# Mutational analysis of a nanobody designed against a MoaD/ThiS family protein

The target was a MoaD/ThiS family protein from a Deltaproteobacteria bacterium.

Target sequence: MRLRVHLFASLAKYSPSGEEKFELEIGPEMTVADLLAKLRVPPDAEIRVLVNGRHADAVARLAGGDEVFIFPPAAGG

Starting nanobody, numbered sequentially: QVQLVESGGGLVRTGGSLRLSCAASGSISSDALFKWYRQAPGLQREWIATIVDERLIPYASSVEGRFTGSRENEETVYLYLNNLEPEDTAVYYCEVEDYRRGRDYWGQGTQVTVSS

Here is the predicted structure of the unmutated complex.
């Protein structure tokens, strides 16, 4: 199963393809934390994640076809 | 108690444009997420955009490049619908996700109808 992943701003450096938008193959039971580890995003990085437009924490489970957006904290929030 | 009111829907021809508005009243967290969804008859509700802040607005791939979100202030957001096609016909909903409080708020929806 595949995810669509969008890395915003400075996080684009963690892209495996060099592109801000890419697809990634997932296994069963993959979580947001597992995805971040696979992308080599530091565990202490300040980031926010949306899955299909909804706020997601590290334990949220991912499914095939999910659109995942990863971005730094925005100014003001 | 939070209330959301959508407006700006209507009938347009293919290729036309509309601006939808969502105005919130009541107490929401400053980091709550304003979101746009739509639902066509007989289909599942579809996420369109999440307005994180003025400069950071994730879009669903199905509408990227055609729809643009924006934020006027902490209580009001817009969705600009461009190059509309009959497949965009749906009720468009505003949602506020106040994830710090564990609350979701929904508006009544505004109908968009795109004629060929």

All structures and effects on binding were computed, and none was tested experimentally.

## 1. Pro58 to Asn and Tyr59 to Phe

Mutating Pro58 to Asn and Tyr59 to Phe in CDR2 was predicted to be deleterious relative to the starting design. Pro58 had rested against target Phe8, Leu50 and Phe69, whereas Tyr59 only grazed the target. A polar Asn may suit that hydrophobic patch poorly, but the variant could not be placed reliably.

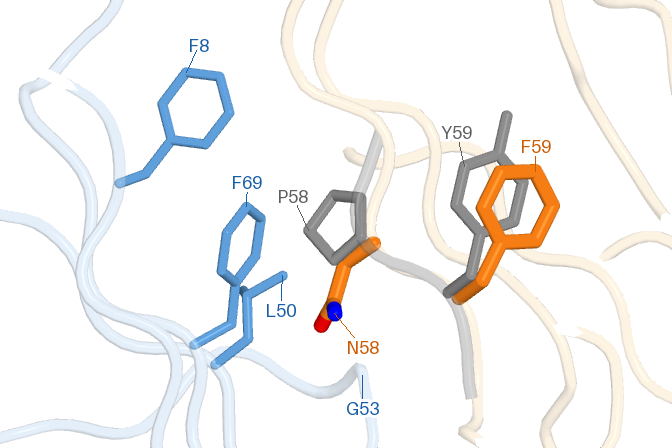
Pro58 to Asn and Tyr59 to Phe, with old side chains gray, new ones orange, and target Phe8, Leu50 and Phe69 blue. In every panel, a dashed line is a polar contact in that particular model; a bond that most other predictions lack is treated as absent in the text.

## 2. Leu33 to Val

Computed binding fell sharply when Leu33 in CDR1 was mutated to Val. Leu33 had lain against target His55, which the shorter Val may fail to reach, although no dependable complex was obtained.

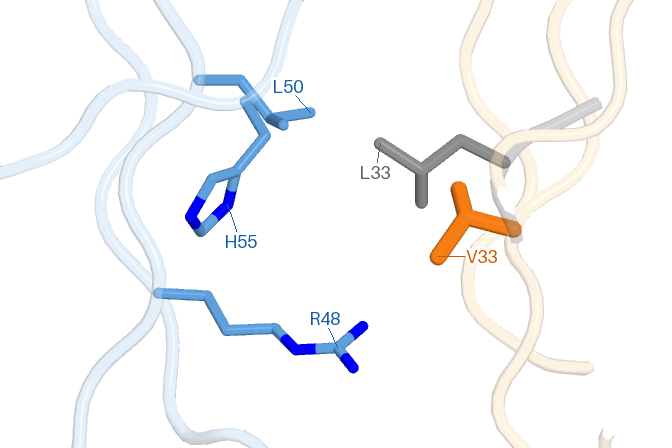
Leu33 to Val beside target Arg48, Leu50 and His55.

## 3. Tyr99 to Val and Asp104 to Ser

The CDR3 variant combining Tyr99 to Val with Asp104 to Ser scored below the starting design. It removed an aromatic ring from beside target His55 and a carboxylate that had formed a salt bridge with target Arg54. Either loss could have mattered, and the new binding mode was uncertain.

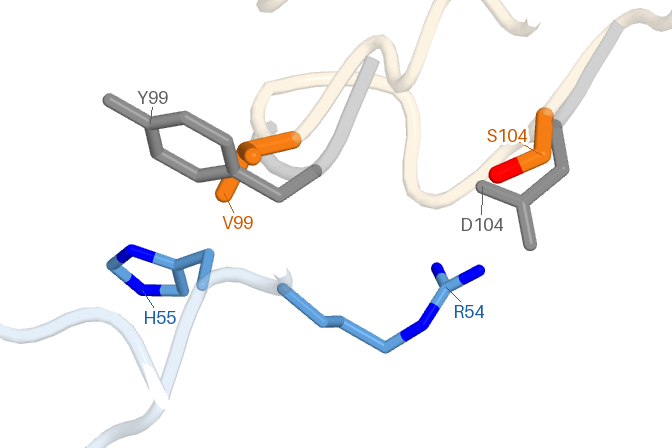
Tyr99 to Val and Asp104 to Ser, overlaid on the earlier pose, with target Arg54 and His55.

## 4. Phe34 to Met and Leu56 to Met

Together, Phe34 to Met and Leu56 to Met were predicted to be beneficial, and this variant became the current lead. Residue 34 had no consistent target contact in either form. Met56 kept the contacts with target Phe8 and Phe71 and also reached Pro72. Binder Pro58 gained contact with target Phe71, while binder Glu97 lost its packing against target His55. Fuller coverage of the hydrophobic patch is a plausible cause, though an indirect effect of Met34 could not be excluded.

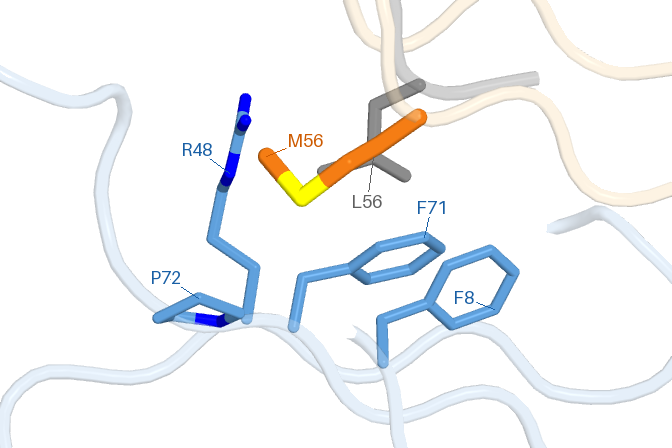
Leu56 to Met among target Phe8, Phe71 and Pro72.

## 5. Glu95 to Met and Tyr99 to Trp

With Glu95 to Met and Tyr99 to Trp, computed binding went up, and both mutations joined the current lead. Met95 gave up a salt bridge with target Arg54 and only brushed that residue. Trp99 remained against target His55, and binder Lys35 gained a hydrogen bond to the backbone of target Gly53. The broader indole ring may cover the histidine better, but this variant did not separate the two mutations.

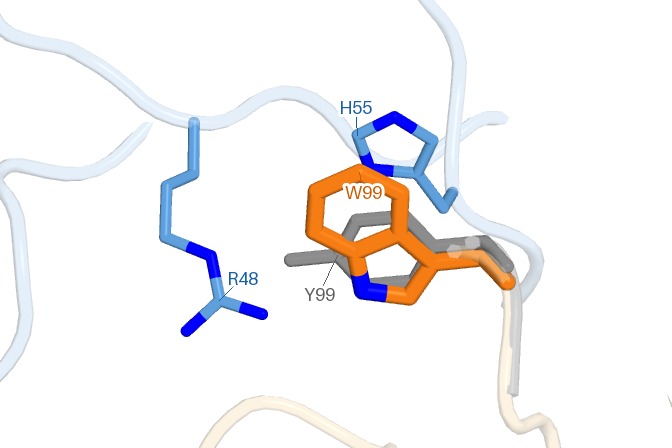
Tyr99 to Trp beside target Arg48 and His55.

## 6. Leu33 to Ile

The Leu33 to Ile variant scored far below the current lead. As with Val, its placement was unreliable. Because Ile matches Leu in size and hydrophobicity, the contact with target His55 probably depends on shape: both replacements branch at the β-carbon, close to the backbone.

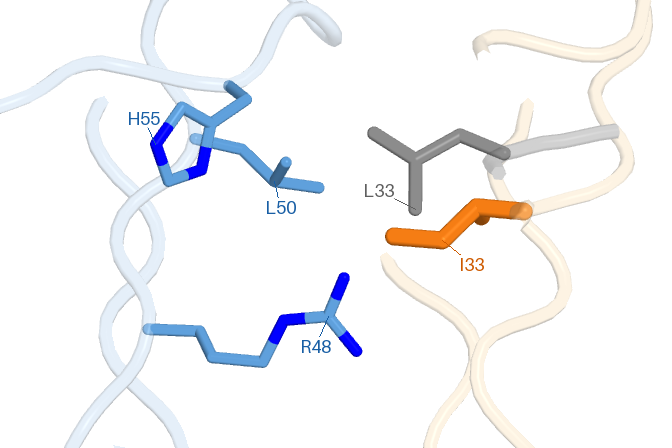
Leu33 to Ile near target Arg48, Leu50 and His55.

## 7. Pro58 to Ala and Glu97 to Trp

Pairing Pro58 to Ala with Glu97 to Trp was predicted to be strongly deleterious. Glu97 had formed a salt bridge with target Arg54 and a hydrogen bond to the backbone of target His55. Trp cannot replace a carboxylate in those roles, and Ala offers the hydrophobic patch less surface than Pro. No trustworthy complex was available to distinguish these explanations.

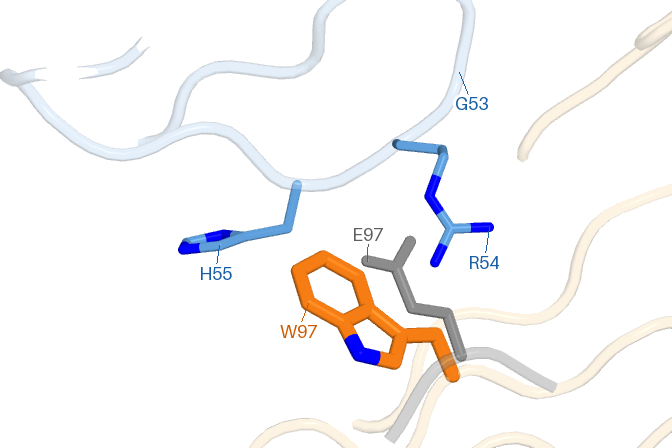
Glu97 to Trp, superimposed on the earlier pose, with target Gly53, Arg54 and His55.

## 8. Ile57 to Val and Glu97 to Met

Mutating Ile57 to Val and Glu97 to Met lowered computed binding greatly. The variant's contacts could not be assigned. Ile57 had only skimmed target Phe8, so losing the charge and hydrogen bond of Glu97 seemed the likelier cause.

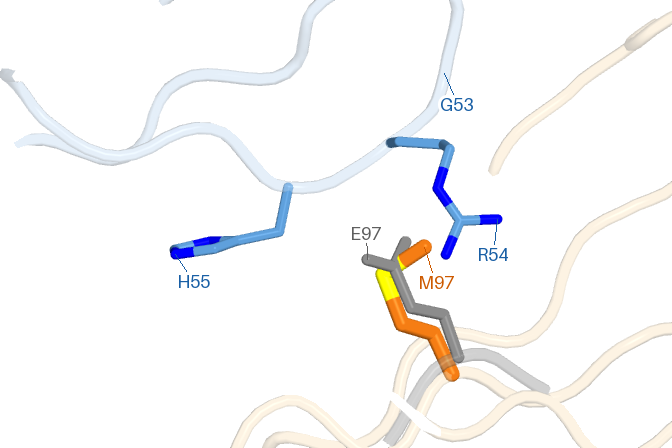
Glu97 to Met, overlaid on the earlier pose, near target Arg54 and His55.

## 9. Trp99 to Glu

On its own, Trp99 to Glu scored far below the current lead. Glu99 still touched target His55, so a lost contact did not explain the result. A broad aromatic face may simply be a better partner for the histidine ring than a flexible, charged side chain.

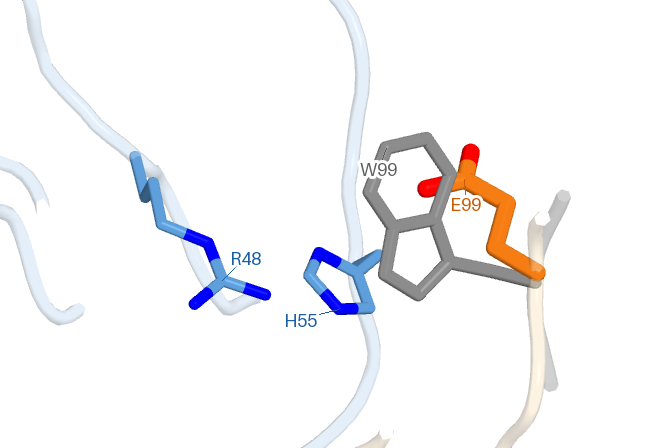
Trp99 to Glu beside target Arg48 and His55.

## 10. Asp53 to Phe and Tyr59 to Leu

Computed binding went down with Asp53 to Phe and Tyr59 to Leu. Asp53 had only brushed target Ala74, whereas Phe53 lay against Pro73, Ala74 and Ala75. Binder residue 59 stayed at the fringe of target Glu67 and Phe69. The variant therefore scored lower despite added contact, for reasons the contacts did not reveal.

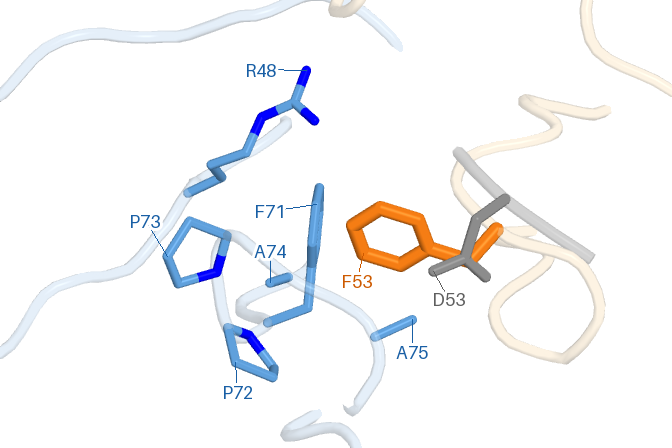
Asp53 to Phe alongside target Pro73, Ala74 and Ala75.

## 11. Glu97 to Asp and Asp104 to Asn

The combination of Glu97 to Asp and Asp104 to Asn was predicted to be highly deleterious. Both original residues had formed salt bridges with target Arg54. Shortening one and neutralizing the other left the binding mode unresolved, suggesting that even conservative changes in reach or charge can disrupt this site.

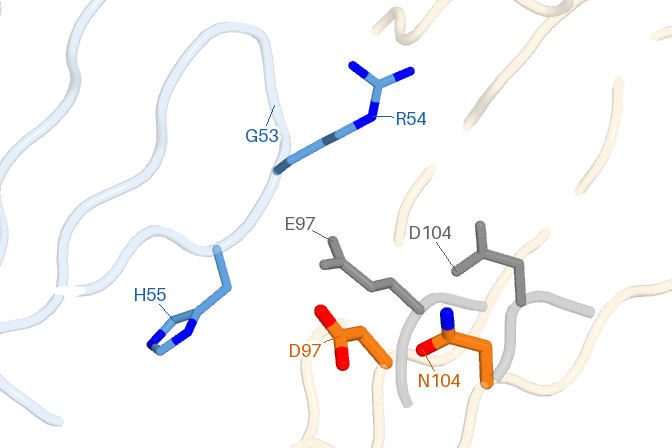
Glu97 to Asp and Asp104 to Asn around target Gly53, Arg54 and His55.

## 12. Trp99 to Glu and Asp104 to Gln

A variant carrying Trp99 to Glu and Asp104 to Gln scored far below the current lead. Glu99 touched target His55 and formed a salt bridge with target Arg48, but Gln104 no longer engaged the target. Binder Leu33 switched from target His55 to Arg48, and binder Thr50 lost its hydrogen bond to target Gly53. The new ion pair apparently could not offset these losses.

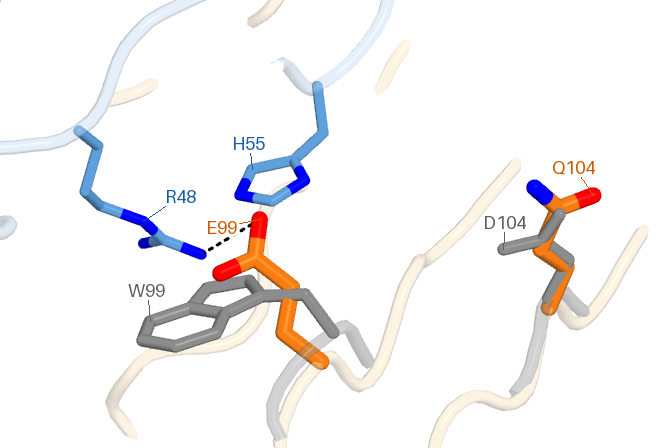
Trp99 to Glu and Asp104 to Gln, with the old binder overlaid on the new pose, near target Arg48 and His55.

## 13. Lys35 to Trp and Pro58 to Glu

Introducing Lys35 to Trp and Pro58 to Glu caused a large drop in computed binding. No reliable pose emerged. Trp35 may have sacrificed the hydrogen bond to target Gly53, while Glu58 would bring a charge to the nonpolar surface of target Phe8, Leu50 and Phe69.

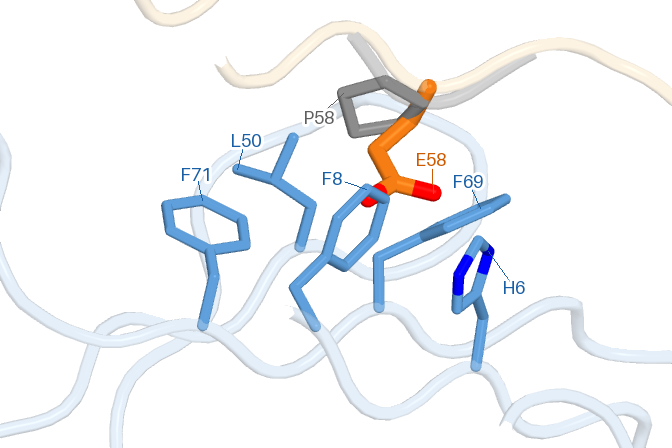
Pro58 to Glu, superimposed on the earlier pose, with target Phe8, Leu50 and Phe69.

## 14. Met56 to Leu and Asp104 to Ser

Reverting Met56 to Leu while mutating Asp104 to Ser was predicted to be strongly deleterious. The complex could not be modeled with confidence. Leu56 had earlier fallen short of target Pro72, and Ser cannot form a salt bridge with target Arg54, so both mutations may have contributed.

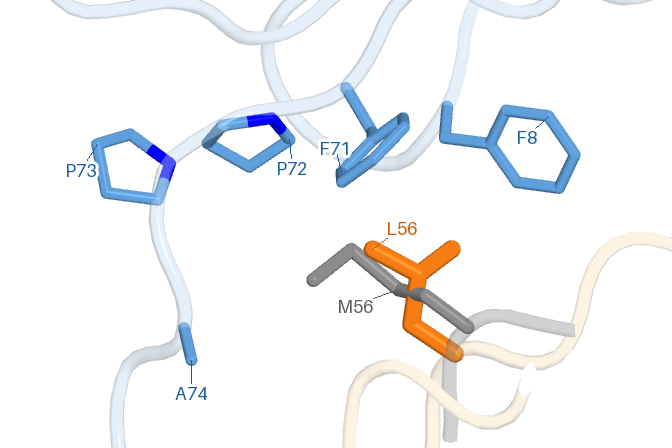
Met56 to Leu near target Phe8, Phe71 and Pro72.

## 15. Met56 to Ile

The single mutation Met56 to Ile raised computed binding, and the variant became the current lead. Like Met, Ile56 contacted target Phe8, Phe71 and Pro72, so new partners did not account for the gain. The less flexible Ile may fill the same site while giving up less conformational freedom.

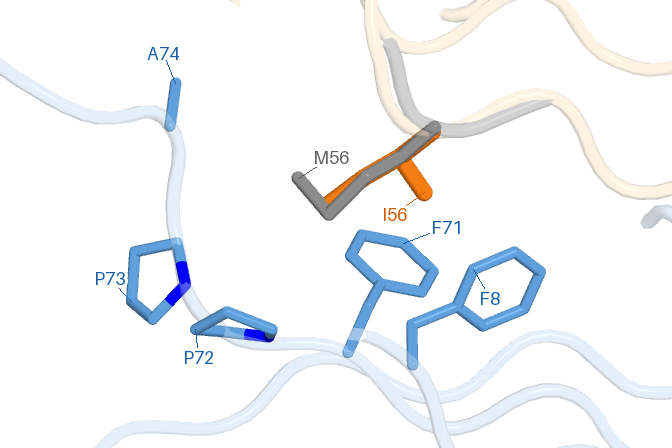
Met56 to Ile among target Phe8, Phe71 and Pro72.

## 16. Ile56 to Val and Asp104 to Asn

With Ile56 to Val and Asp104 to Asn, the design scored far below the current lead. The smaller Val56 retained target Phe8 and Phe71 but lost Pro72. Asn104 disengaged from target Arg54, and binder Glu97 also lost its salt bridge and packing there. Both regions of the interface thus appeared to suffer.

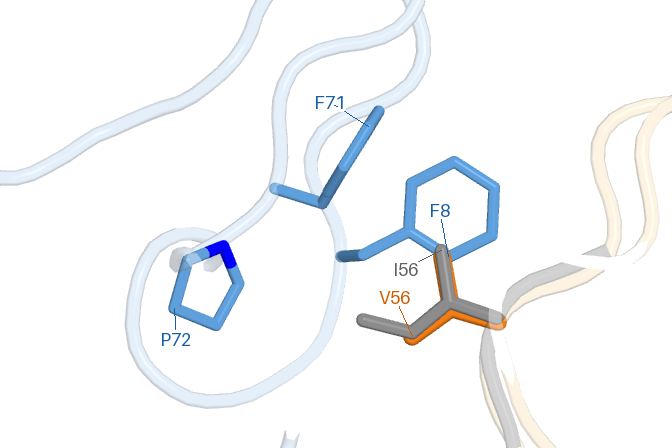
Ile56 to Val beside target Phe8, Phe71 and Pro72.

## 17. Lys35 to Trp and Tyr59 to Ile

Computed binding fell steeply with Lys35 to Trp and Tyr59 to Ile. Trp35 only grazed target Leu50 and Gly53, Ile59 remained peripheral, and the binder shifted. The hydrogen bonds from binder residues 35 and 50 to target Gly53 disappeared, as did the packing of Leu33 on target His55 and Glu97 on target Arg54. The bulk of Trp may have outweighed any relief from removing a positive charge near that arginine.

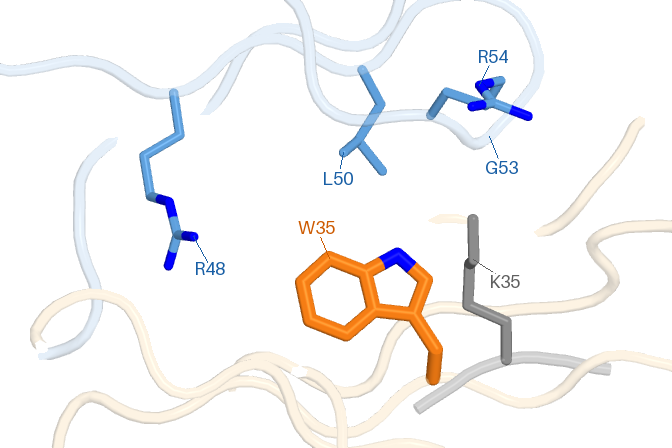
Lys35 to Trp near target Leu50, Gly53 and Arg54.

## 18. Thr50 to Ile

Mutating Thr50 to Ile was predicted to be highly deleterious. Ile50 contacted target Leu50 and Gly53 but lost the hydrogen bond to the Gly53 backbone. Binder Pro58 also lost contact with target Leu50, and binder Ser61 lost its backbone hydrogen bond to target Glu67. The small, hydroxyl-bearing Thr probably helps seat this part of the nanobody.

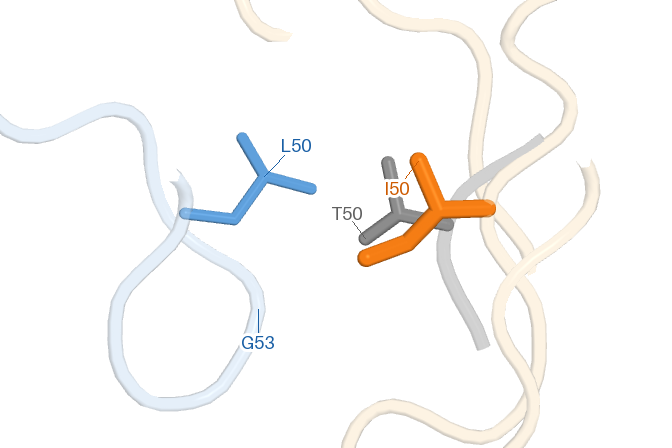
Thr50 to Ile beside target Leu50 and Gly53.

## 19. Met95 to Glu

Reverting Met95 to Glu was predicted to be neutral, and the current lead kept Met95. Glu95 restored the salt bridge with target Arg54, and binder Tyr37 gained a hydrogen bond to the same residue. The cost of desolvating another carboxylate may have canceled these gains. The result pointed to Trp99 as the likely source of the improvement in variant 5.

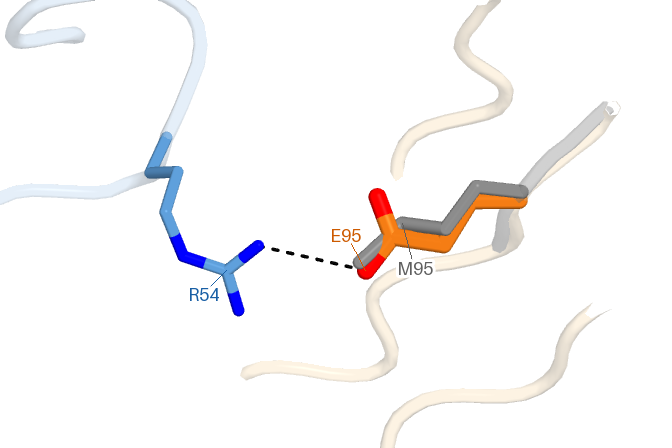
Met95 to Glu beside target Arg54.

## Final design and predicted preferences

Variant 15 was the best design overall and scored far above the start, with a confidently modeled interface. Its net mutations were Phe34 to Met, Leu56 to Ile, Glu95 to Met and Tyr99 to Trp.

Final sequence: QVQLVESGGGLVRTGGSLRLSCAASGSISSDALMKWYRQAPGLQREWIATIVDERIIPYASSVEGRFTGSRENEETVYLYLNNLEPEDTAVYYCMVEDWRRGRDYWGQGTQVTVSS

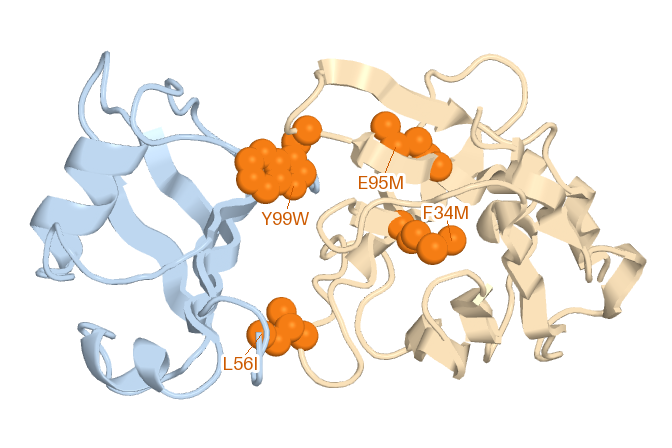
The final complex, with the target pale blue, the binder pale orange and side chains that differ from the start as orange spheres.

The predictions favored closely fitting nonpolar residues on the target's hydrophobic patch: binder Ile56 against Phe8, Phe71 and Pro72, and binder Pro58 against Phe8, Leu50 and Phe69. At target His55, they favored Leu at binder position 33 and a large aromatic residue at 99. Target Arg54 appeared best served by binder Glu97 and Asp104, while a further acid at 95 added nothing. Binder Thr50 and Lys35 supplied hydrogen bonds to the backbone of target Gly53. The evidence for binder positions 35, 58, 97 and 104 came only from paired mutations, and the framework contacts of Trp47, Ser61 and Glu64 were never probed.

The predictions disfavored β-branched residues at binder position 33, Trp at 35, Ile at 50, Glu at 99, and variants that replaced Pro58, Glu97 or Asp104. Extra contacts or salt bridges did not by themselves ensure higher computed binding.